Substitutions in an antibody Fv designed against a DUF1127 domain-containing protein

The target was a DUF1127 domain-containing protein from Rhodobacterales.

Target sequence: MAYYNDVAQRSDLVERILGTAARLFEAAAERRAQQRIYRTTLTELNALSNRELADLGLHRSELKRVAWESAQDVAA

Starting Fv, numbered sequentially along each chain: VH: QVQLVQSGAEVKETGESLNISCKVSGNGVLQSFISWVRQMPGNGLEWMGRILLLFSGKNYRPSFQGHVTISADKSTSTAYLQWRSLKASDTAMYYCARSDLERILRNGGGKLFDIWGQGTMVTVSS VL: EIVMTQSPLTLPVTPGAPASISCRSSQSLLDSNGKNLLDWYLQKPGQSPQLLIYLASNRASGVPDRFSGSGSGTDFTLKISRVEAEDVGVYYCMQSLELDDFGQGTRLEIK

Co-folded model of the target and the binder:
Amino acid sequence: MAYYNDVAQRSDLVERILGTAARLFEAAAERRAQQRIYRTTLTELNALSNRELADLGLHRSELKRVAWESAQDVAA
Amino acid sequence: QVQLVQSGAEVKETGESLNISCKVSGNGVLQSFISWVRQMPGNGLEWMGRILLLFSGKNYRPSFQGHVTISADKSTSTAYLQWRSLKASDTAMYYCARSDLERILRNGGGKLFDIWGQGTMVTVSS
Amino acid sequence: EIVMTQSPLTLPVTPGAPASISCRSSQSLLDSNGKNLLDWYLQKPGQSPQLLIYLASNRASGVPDRFSGSGSGTDFTLKISRVEAEDVGVYYCMQSLELDDFGQGTRLEIK
Repeated sequence: MAYYNDVAQRSDLVERILGTAARLFEAAAERRAQQRIYRTTLTELNALSNRELADLGLHRSELKRVAWESAQDVAA
Repeated sequence: QVQLVQSGAEVKETGESLNISCKVSGNGVLQSFISWVRQMPGNGLEWMGRILLLFSGKNYRPSFQGHVTISADKSTSTAYLQWRSLKASDTAMYYCARSDLERILRNGGGKLFDIWGQGTMVTVSS
Repeated sequence: EIVMTQSPLTLPVTPGAPASISCRSSQSLLDSNGKNLLDWYLQKPGQSPQLLIYLASNRASGVPDRFSGSGSGTDFTLKISRVEAEDVGVYYCMQSLELDDFGQGTRLEIK
């Protein structure tokens, strides 16, 4: 009969659910951190003049991409 | 700890092509600008140009534009300095130097070179 | 175009004595945030350059406190309070307001 197996399955299932919830929470926190870095970097880049950007070899049309890739790199 | 490791010394003849490299190692290094700096024998430092590793955005000193090409490989975190046709006057020590994008932004655009490669000696004989 | 001029070009110094190196720019190096985009580098014999001072007055990590930078606008000074044998080399100022330009260098020698 599976009585004690049923109790063990419930405990194992609860552990798997909690483990999955923890991983999802950590992933969400990581995405929030990346978004914070992205927005900060983009704000700082946009505060530079077109001349200052050109001096870095950048154009204003590229700044969202640069900020996004920078945020991905910091997370790595 | 970020490090810049350059390719080895080169002995070439006038008219040959050359590609020298600067590998950036460490964590979070793609937000690095890599500048190339020339030092001709017995002379001072000359800034040649820079590239952002993560995006390939680049800028040249006008006197070097068209003579050299600066490029990068994002997947290997490596910057390159390339000549299609070397001249004897290209005989020099070539350094790569790193500027961190985040630090540039915090410092209002200051492009300080906090880390330097060991240098690549290029000798071009005619 | 920003011209960077260093003086002196050669600086012989007695060990333990102070040293002072001047760097002048043809245009103000103040950026829109009020920061002076002027850095100092040392190239010791046979070595790569190394950062000493950034933004006119800030010492880079690991640089001894006998090194100090000052100045604003177009006139900048690097001072060494007590020169040591390890300080021998060529000192460069660099502006980073418009592209990057080095001064011609100041060779510090022990006499």

All structures and binding outcomes described here were computed rather than measured.

The first candidate, heavy G57F, underperformed the starting design in silico. This CDR-H2 glycine had only grazed target Gly57 and Leu58, and with phenylalanine the model could not place the Fv reliably. There may have been too little room for a ring.

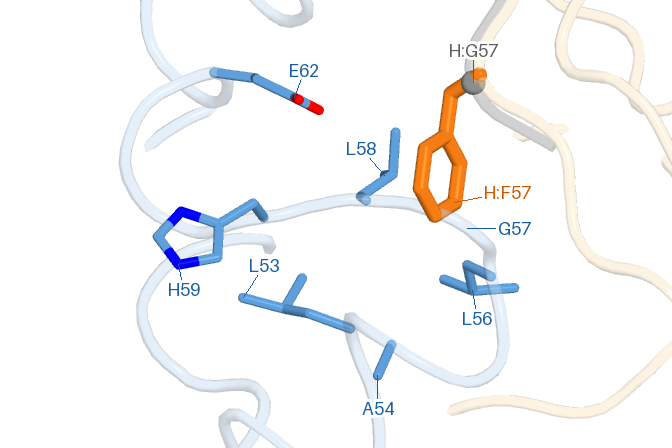
Heavy G57F overlaid on the reference pose near target Leu56, Gly57 and Leu58, with the old side chain gray, the new one orange and target residues blue. Throughout, dashed lines are the polar contacts of just the one model drawn; the discussion ignores those that don't recur across predictions.

Heavy L30I+N59P left predicted binding about the same. In CDR-H1, Ile30 still rested against target Asp73 but lacked the backbone hydrogen bond of Leu30. In CDR-H2, Asn59 had hydrogen-bonded to the backbone of target Ala54 and Asp55, whereas proline packed against Asp55, Leu56 and Gly57. Packing may have compensated for the lost bonds, although the two substitutions were not separated.

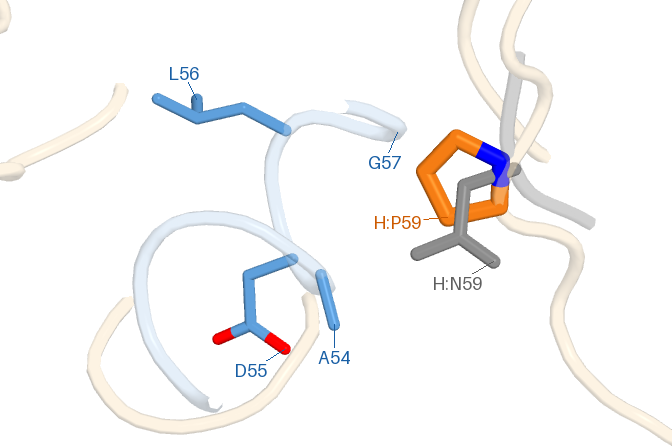
Heavy N59P beside target Ala54, Asp55, Leu56 and Gly57.

Heavy L54I performed on a par with the reference in silico. Leu54 of CDR-H2 lay against target Val66, Glu69 and Ser70 on a helix, and isoleucine kept only the latter two. Heavy Leu30 also lost its bond to target Asp73, with no evident cost.

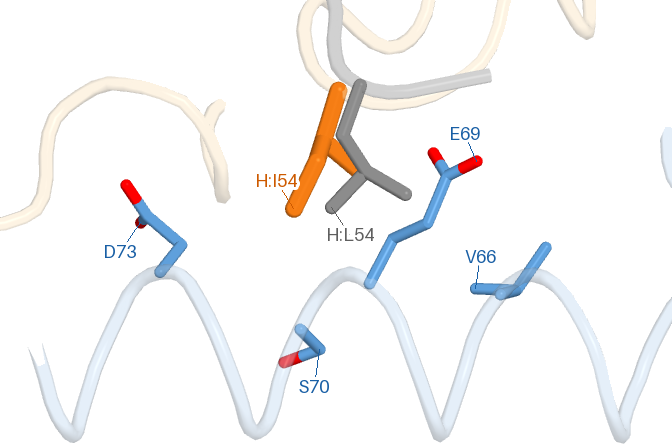
Heavy L54I with target Val66, Glu69, Ser70 and Asp73.

With light L97I, the Fv was about as likely to bind, by the model. Leu97 of CDR-L3 had merely brushed target Asp55, while Ile97 formed a backbone hydrogen bond to target Arg51. Elsewhere, heavy Leu54 lost contact with target Val66, and the exchange brought no net gain.

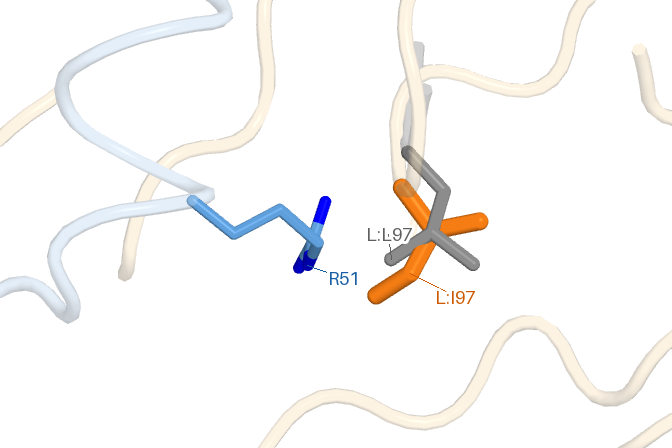
Light L97I next to target Arg51.

Predicted binding was also essentially unchanged by heavy L30A. Leucine had packed against and hydrogen-bonded to target Asp73, but the alanine variant's pose was too uncertain for contacts to be assigned. The outcome suggested that a large side chain was dispensable here.

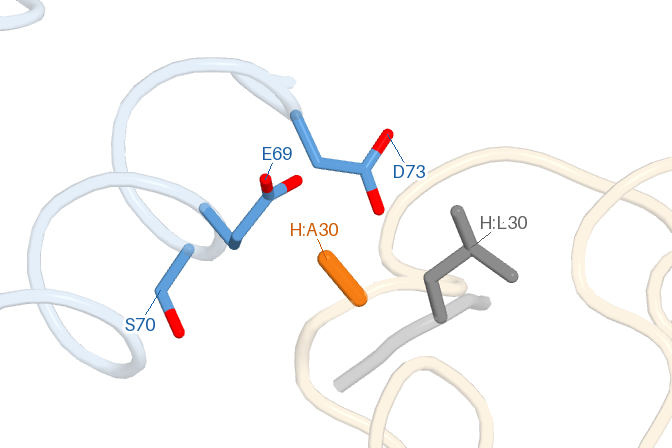
Heavy L30A near target Glu69, Ser70 and Asp73.

Heavy L105F weakened predicted binding. Leu105 of CDR-H3 sat against Glu44 and Leu45 on a target helix, and no dependable pose emerged with phenylalanine. Since both residues are hydrophobic, the larger, rigid ring was probably the difficulty.

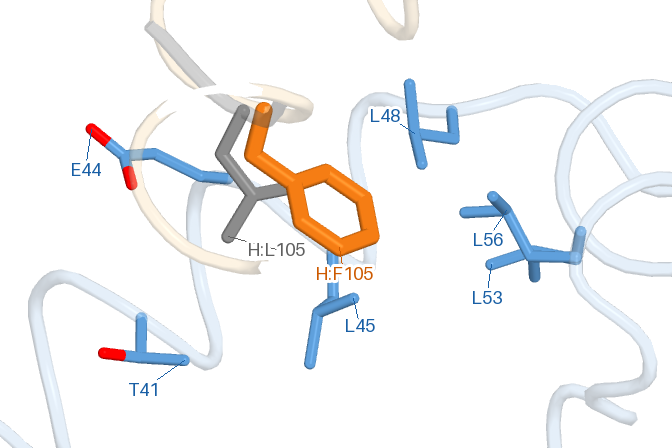
Heavy L105F overlaid on the reference pose near target Thr41, Glu44, Leu45 and Leu48.

Light D31H outperformed the starting design in silico and became the reference. Asp31 of CDR-L1 had no stable target contact, whereas histidine hydrogen-bonded to target Glu52. Replacing a carboxylate with a hydrogen-bond donor plausibly suited this acidic surface. Heavy Asn59 also gained packing against target Asp55, while heavy Leu30 lost its bond to Asp73 and heavy Leu54 its contact with Val66.

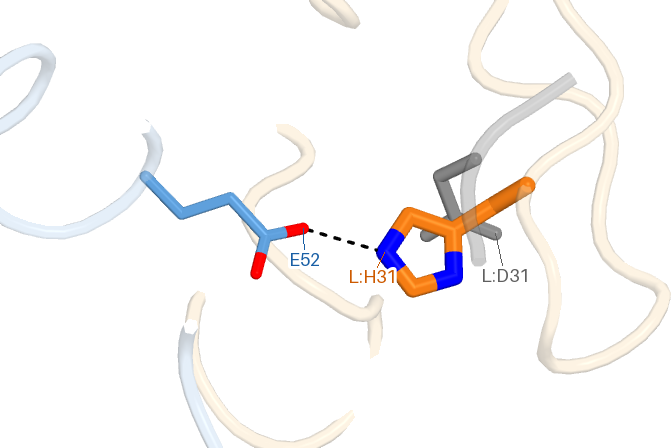
Light D31H beside target Glu52.

Heavy E102D made no appreciable difference to predicted binding. Neither glutamate nor the shorter aspartate engaged the target consistently from this CDR-H3 position, and the charge was unaltered.

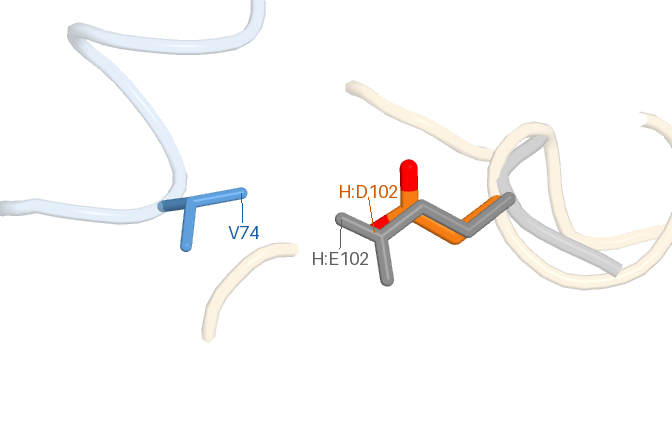
Heavy E102D near target Val74.

Heavy K111G made the Fv far less likely to bind, by the model. Lys111 of CDR-H3 had formed a salt bridge with target Asp55 and packed against Leu56, using both its charged tip and its aliphatic stem. Glycine could supply neither and may also have loosened the loop. The variant had no reliable pose.

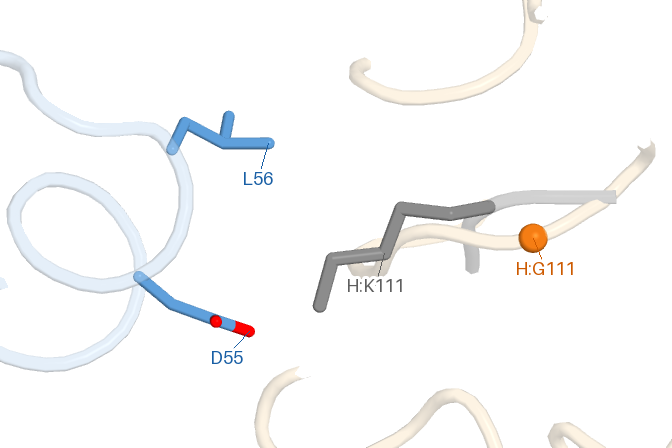
Heavy K111G overlaid on the reference pose at target Asp55 and Leu56.

Heavy L30M roughly matched the reference in silico. Methionine lay against target Asp73 as leucine had, and light Leu97 gained a backbone hydrogen bond to target Arg51. Position 30 again appeared indifferent to which nonpolar side chain it carried.

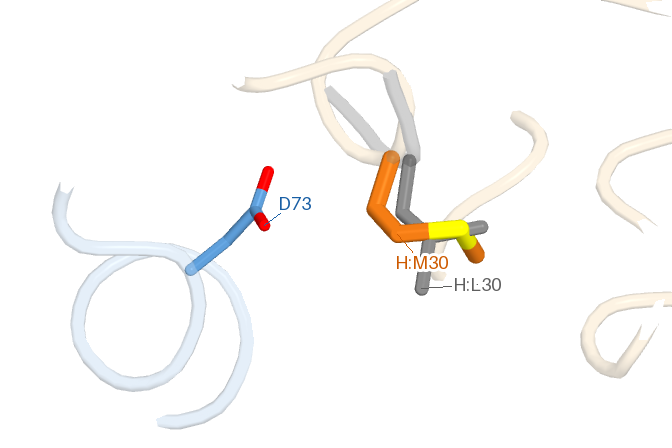
Heavy L30M against target Asp73.

Predicted binding was weaker with heavy L54V. Leucine had packed against target Glu69 and Ser70, and the valine variant could not be positioned with confidence. The shorter side chain may have failed to reach the helix.

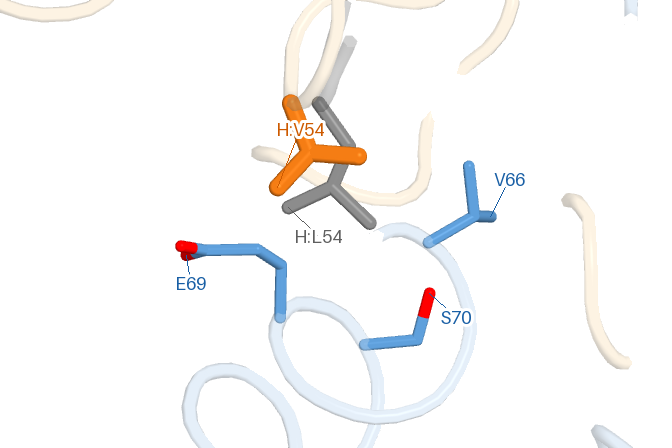
Heavy L54V with target Val66, Glu69 and Ser70.

Heavy N59D underperformed by a wide margin in silico. Asn59 had packed against target Asp55 and hydrogen-bonded to the backbone of Ala54 and Asp55, and aspartate gave no trustworthy pose. Because proline had been tolerated alongside L30I, lost hydrogen bonds alone seemed an insufficient explanation. A negative charge beside backbone carbonyls and target Asp55 was the likelier cause.

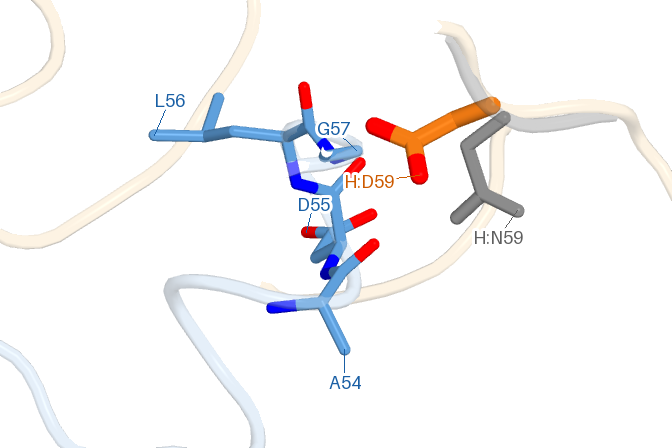
Heavy N59D overlaid on the reference pose at target Ala54, Asp55, Leu56 and Gly57.

The candidate heavy V29T+K111E had much weaker predicted binding, and its pose was unresolved. Val29 of CDR-H1 had only skimmed target Asp73, whereas Lys111 had paired with Asp55 and lain against Leu56. Reversing that charge would be expected to repel Asp55, consistent with the K111G result, but this pair alone could not apportion the loss.

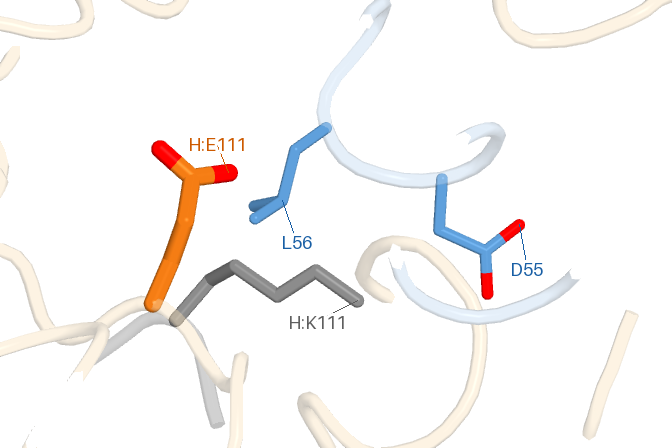
Heavy K111E near target Asp55 and Leu56.

Heavy V29T+E102R was more likely to bind, by the model, and became the reference. Thr29 made only slight contact with target Asp73, as valine had. Arg102, replacing an unengaged glutamate, hydrogen-bonded to target Thr41 and Ser70, so its long side chain linked two helices. These contacts pointed to arginine, although neither substitution was tested alone. The presence of V29T here also implicated K111E in the preceding loss.

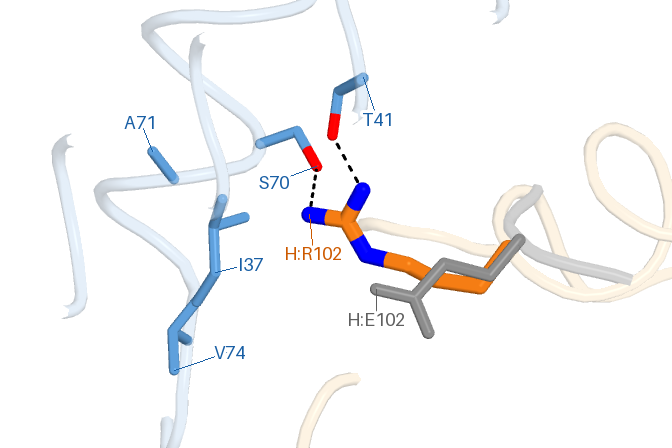
Heavy E102R among target Ile37, Thr41, Ser70, Ala71 and Val74.

Heavy F55A strengthened predicted binding and was carried into the reference. Phe55 of CDR-H2 had packed against target Leu58, Glu62, Arg65 and Val66, which alanine scarcely reached. Elsewhere, heavy Thr29 gained a backbone hydrogen bond to target Asp73. Heavy Asn59 gave up its bond and packing with target Asp55 for a bond to the Gly57 backbone, and heavy Arg102 traded its bond to target Thr41 for packing against Ile37. Removing the ring may have let the Fv settle into a better overall fit.

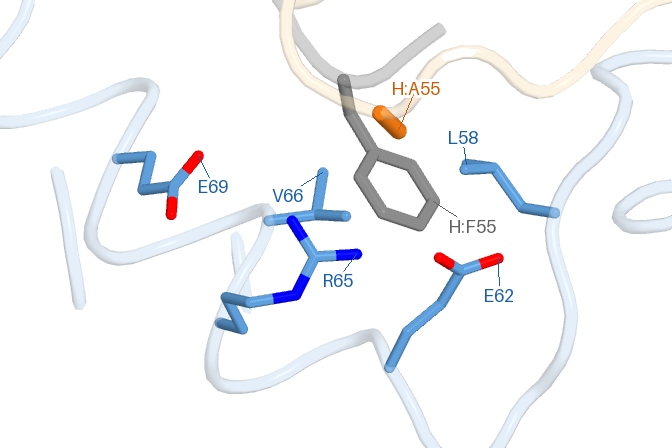
Heavy F55A facing target Leu58, Glu62, Arg65, Val66 and Glu69.

Heavy L54I, applied to this reference, underperformed in silico. Leucine had packed against target Glu69 and Ser70, while isoleucine packed against Val66 and Ser70 and made a backbone hydrogen bond to Arg65. The contacts did not clearly explain the decline. The same substitution had been neutral in the starting design, so its effect apparently depended on the surrounding sequence.

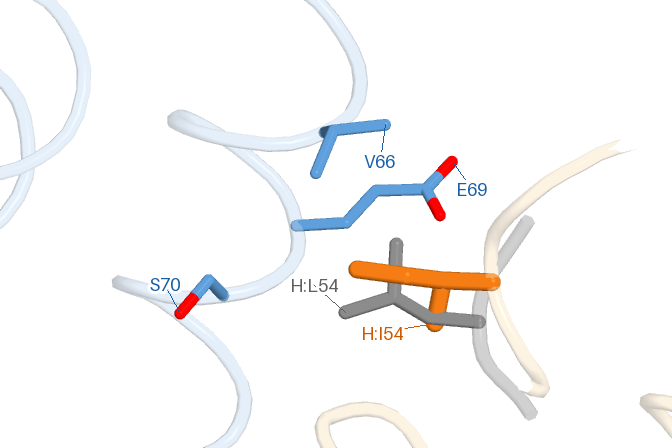
Heavy L54I with target Val66, Glu69 and Ser70.

The best design combined heavy V29T+F55A+E102R with light D31H. Its predicted binding was much stronger than that of the starting Fv, although the modelled interface was only moderately confident.

Final sequence: VH: QVQLVQSGAEVKETGESLNISCKVSGNGTLQSFISWVRQMPGNGLEWMGRILLLASGKNYRPSFQGHVTISADKSTSTAYLQWRSLKASDTAMYYCARSDLRRILRNGGGKLFDIWGQGTMVTVSS VL: EIVMTQSPLTLPVTPGAPASISCRSSQSLLHSNGKNLLDWYLQKPGQSPQLLIYLASNRASGVPDRFSGSGSGTDFTLKISRVEAEDVGVYYCMQSLELDDFGQGTRLEIK

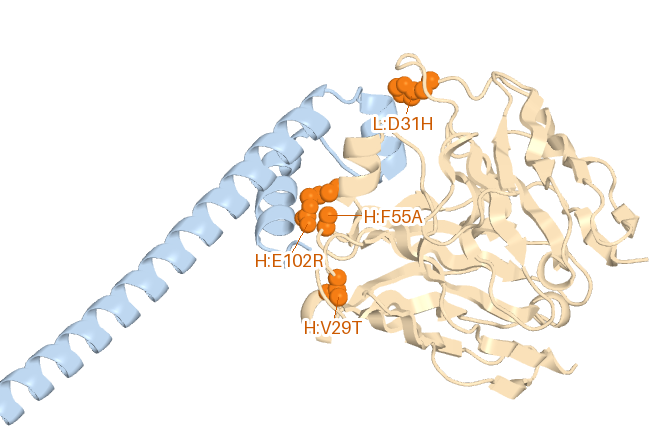
The final complex, with the target pale blue, the Fv pale orange and side chains that differ from the start as orange spheres.

Overall, the predictions favored positive charge and hydrogen-bond donors facing the target's acidic residues. Target Asp55 was central, forming salt bridges with heavy Lys111 and Arg50 and a hydrogen bond with the backbone of light Leu99, while heavy Phe33 covered the adjacent Leu56. The model preferred a neutral residue at heavy 59, histidine at light 31 for target Glu52, and, in combination with Thr29, arginine at heavy 102 for target Ile37 and Ser70. Heavy residues 29 to 31 held target Asp73 through backbone hydrogen bonds, with latitude in the side chain at 30, and heavy Gln31 and framework Lys74 engaged target Ser70 and Glu69, respectively.

Against the target's helices, the predictions favored leucine at heavy 54 and 105, along with small residues at heavy 55 and 57. They disfavored phenylalanine at heavy 55, 57 and 105, valine or, in the final background, isoleucine at heavy 54, and above all the loss of heavy Lys111 or an acidic side chain near target Asp55.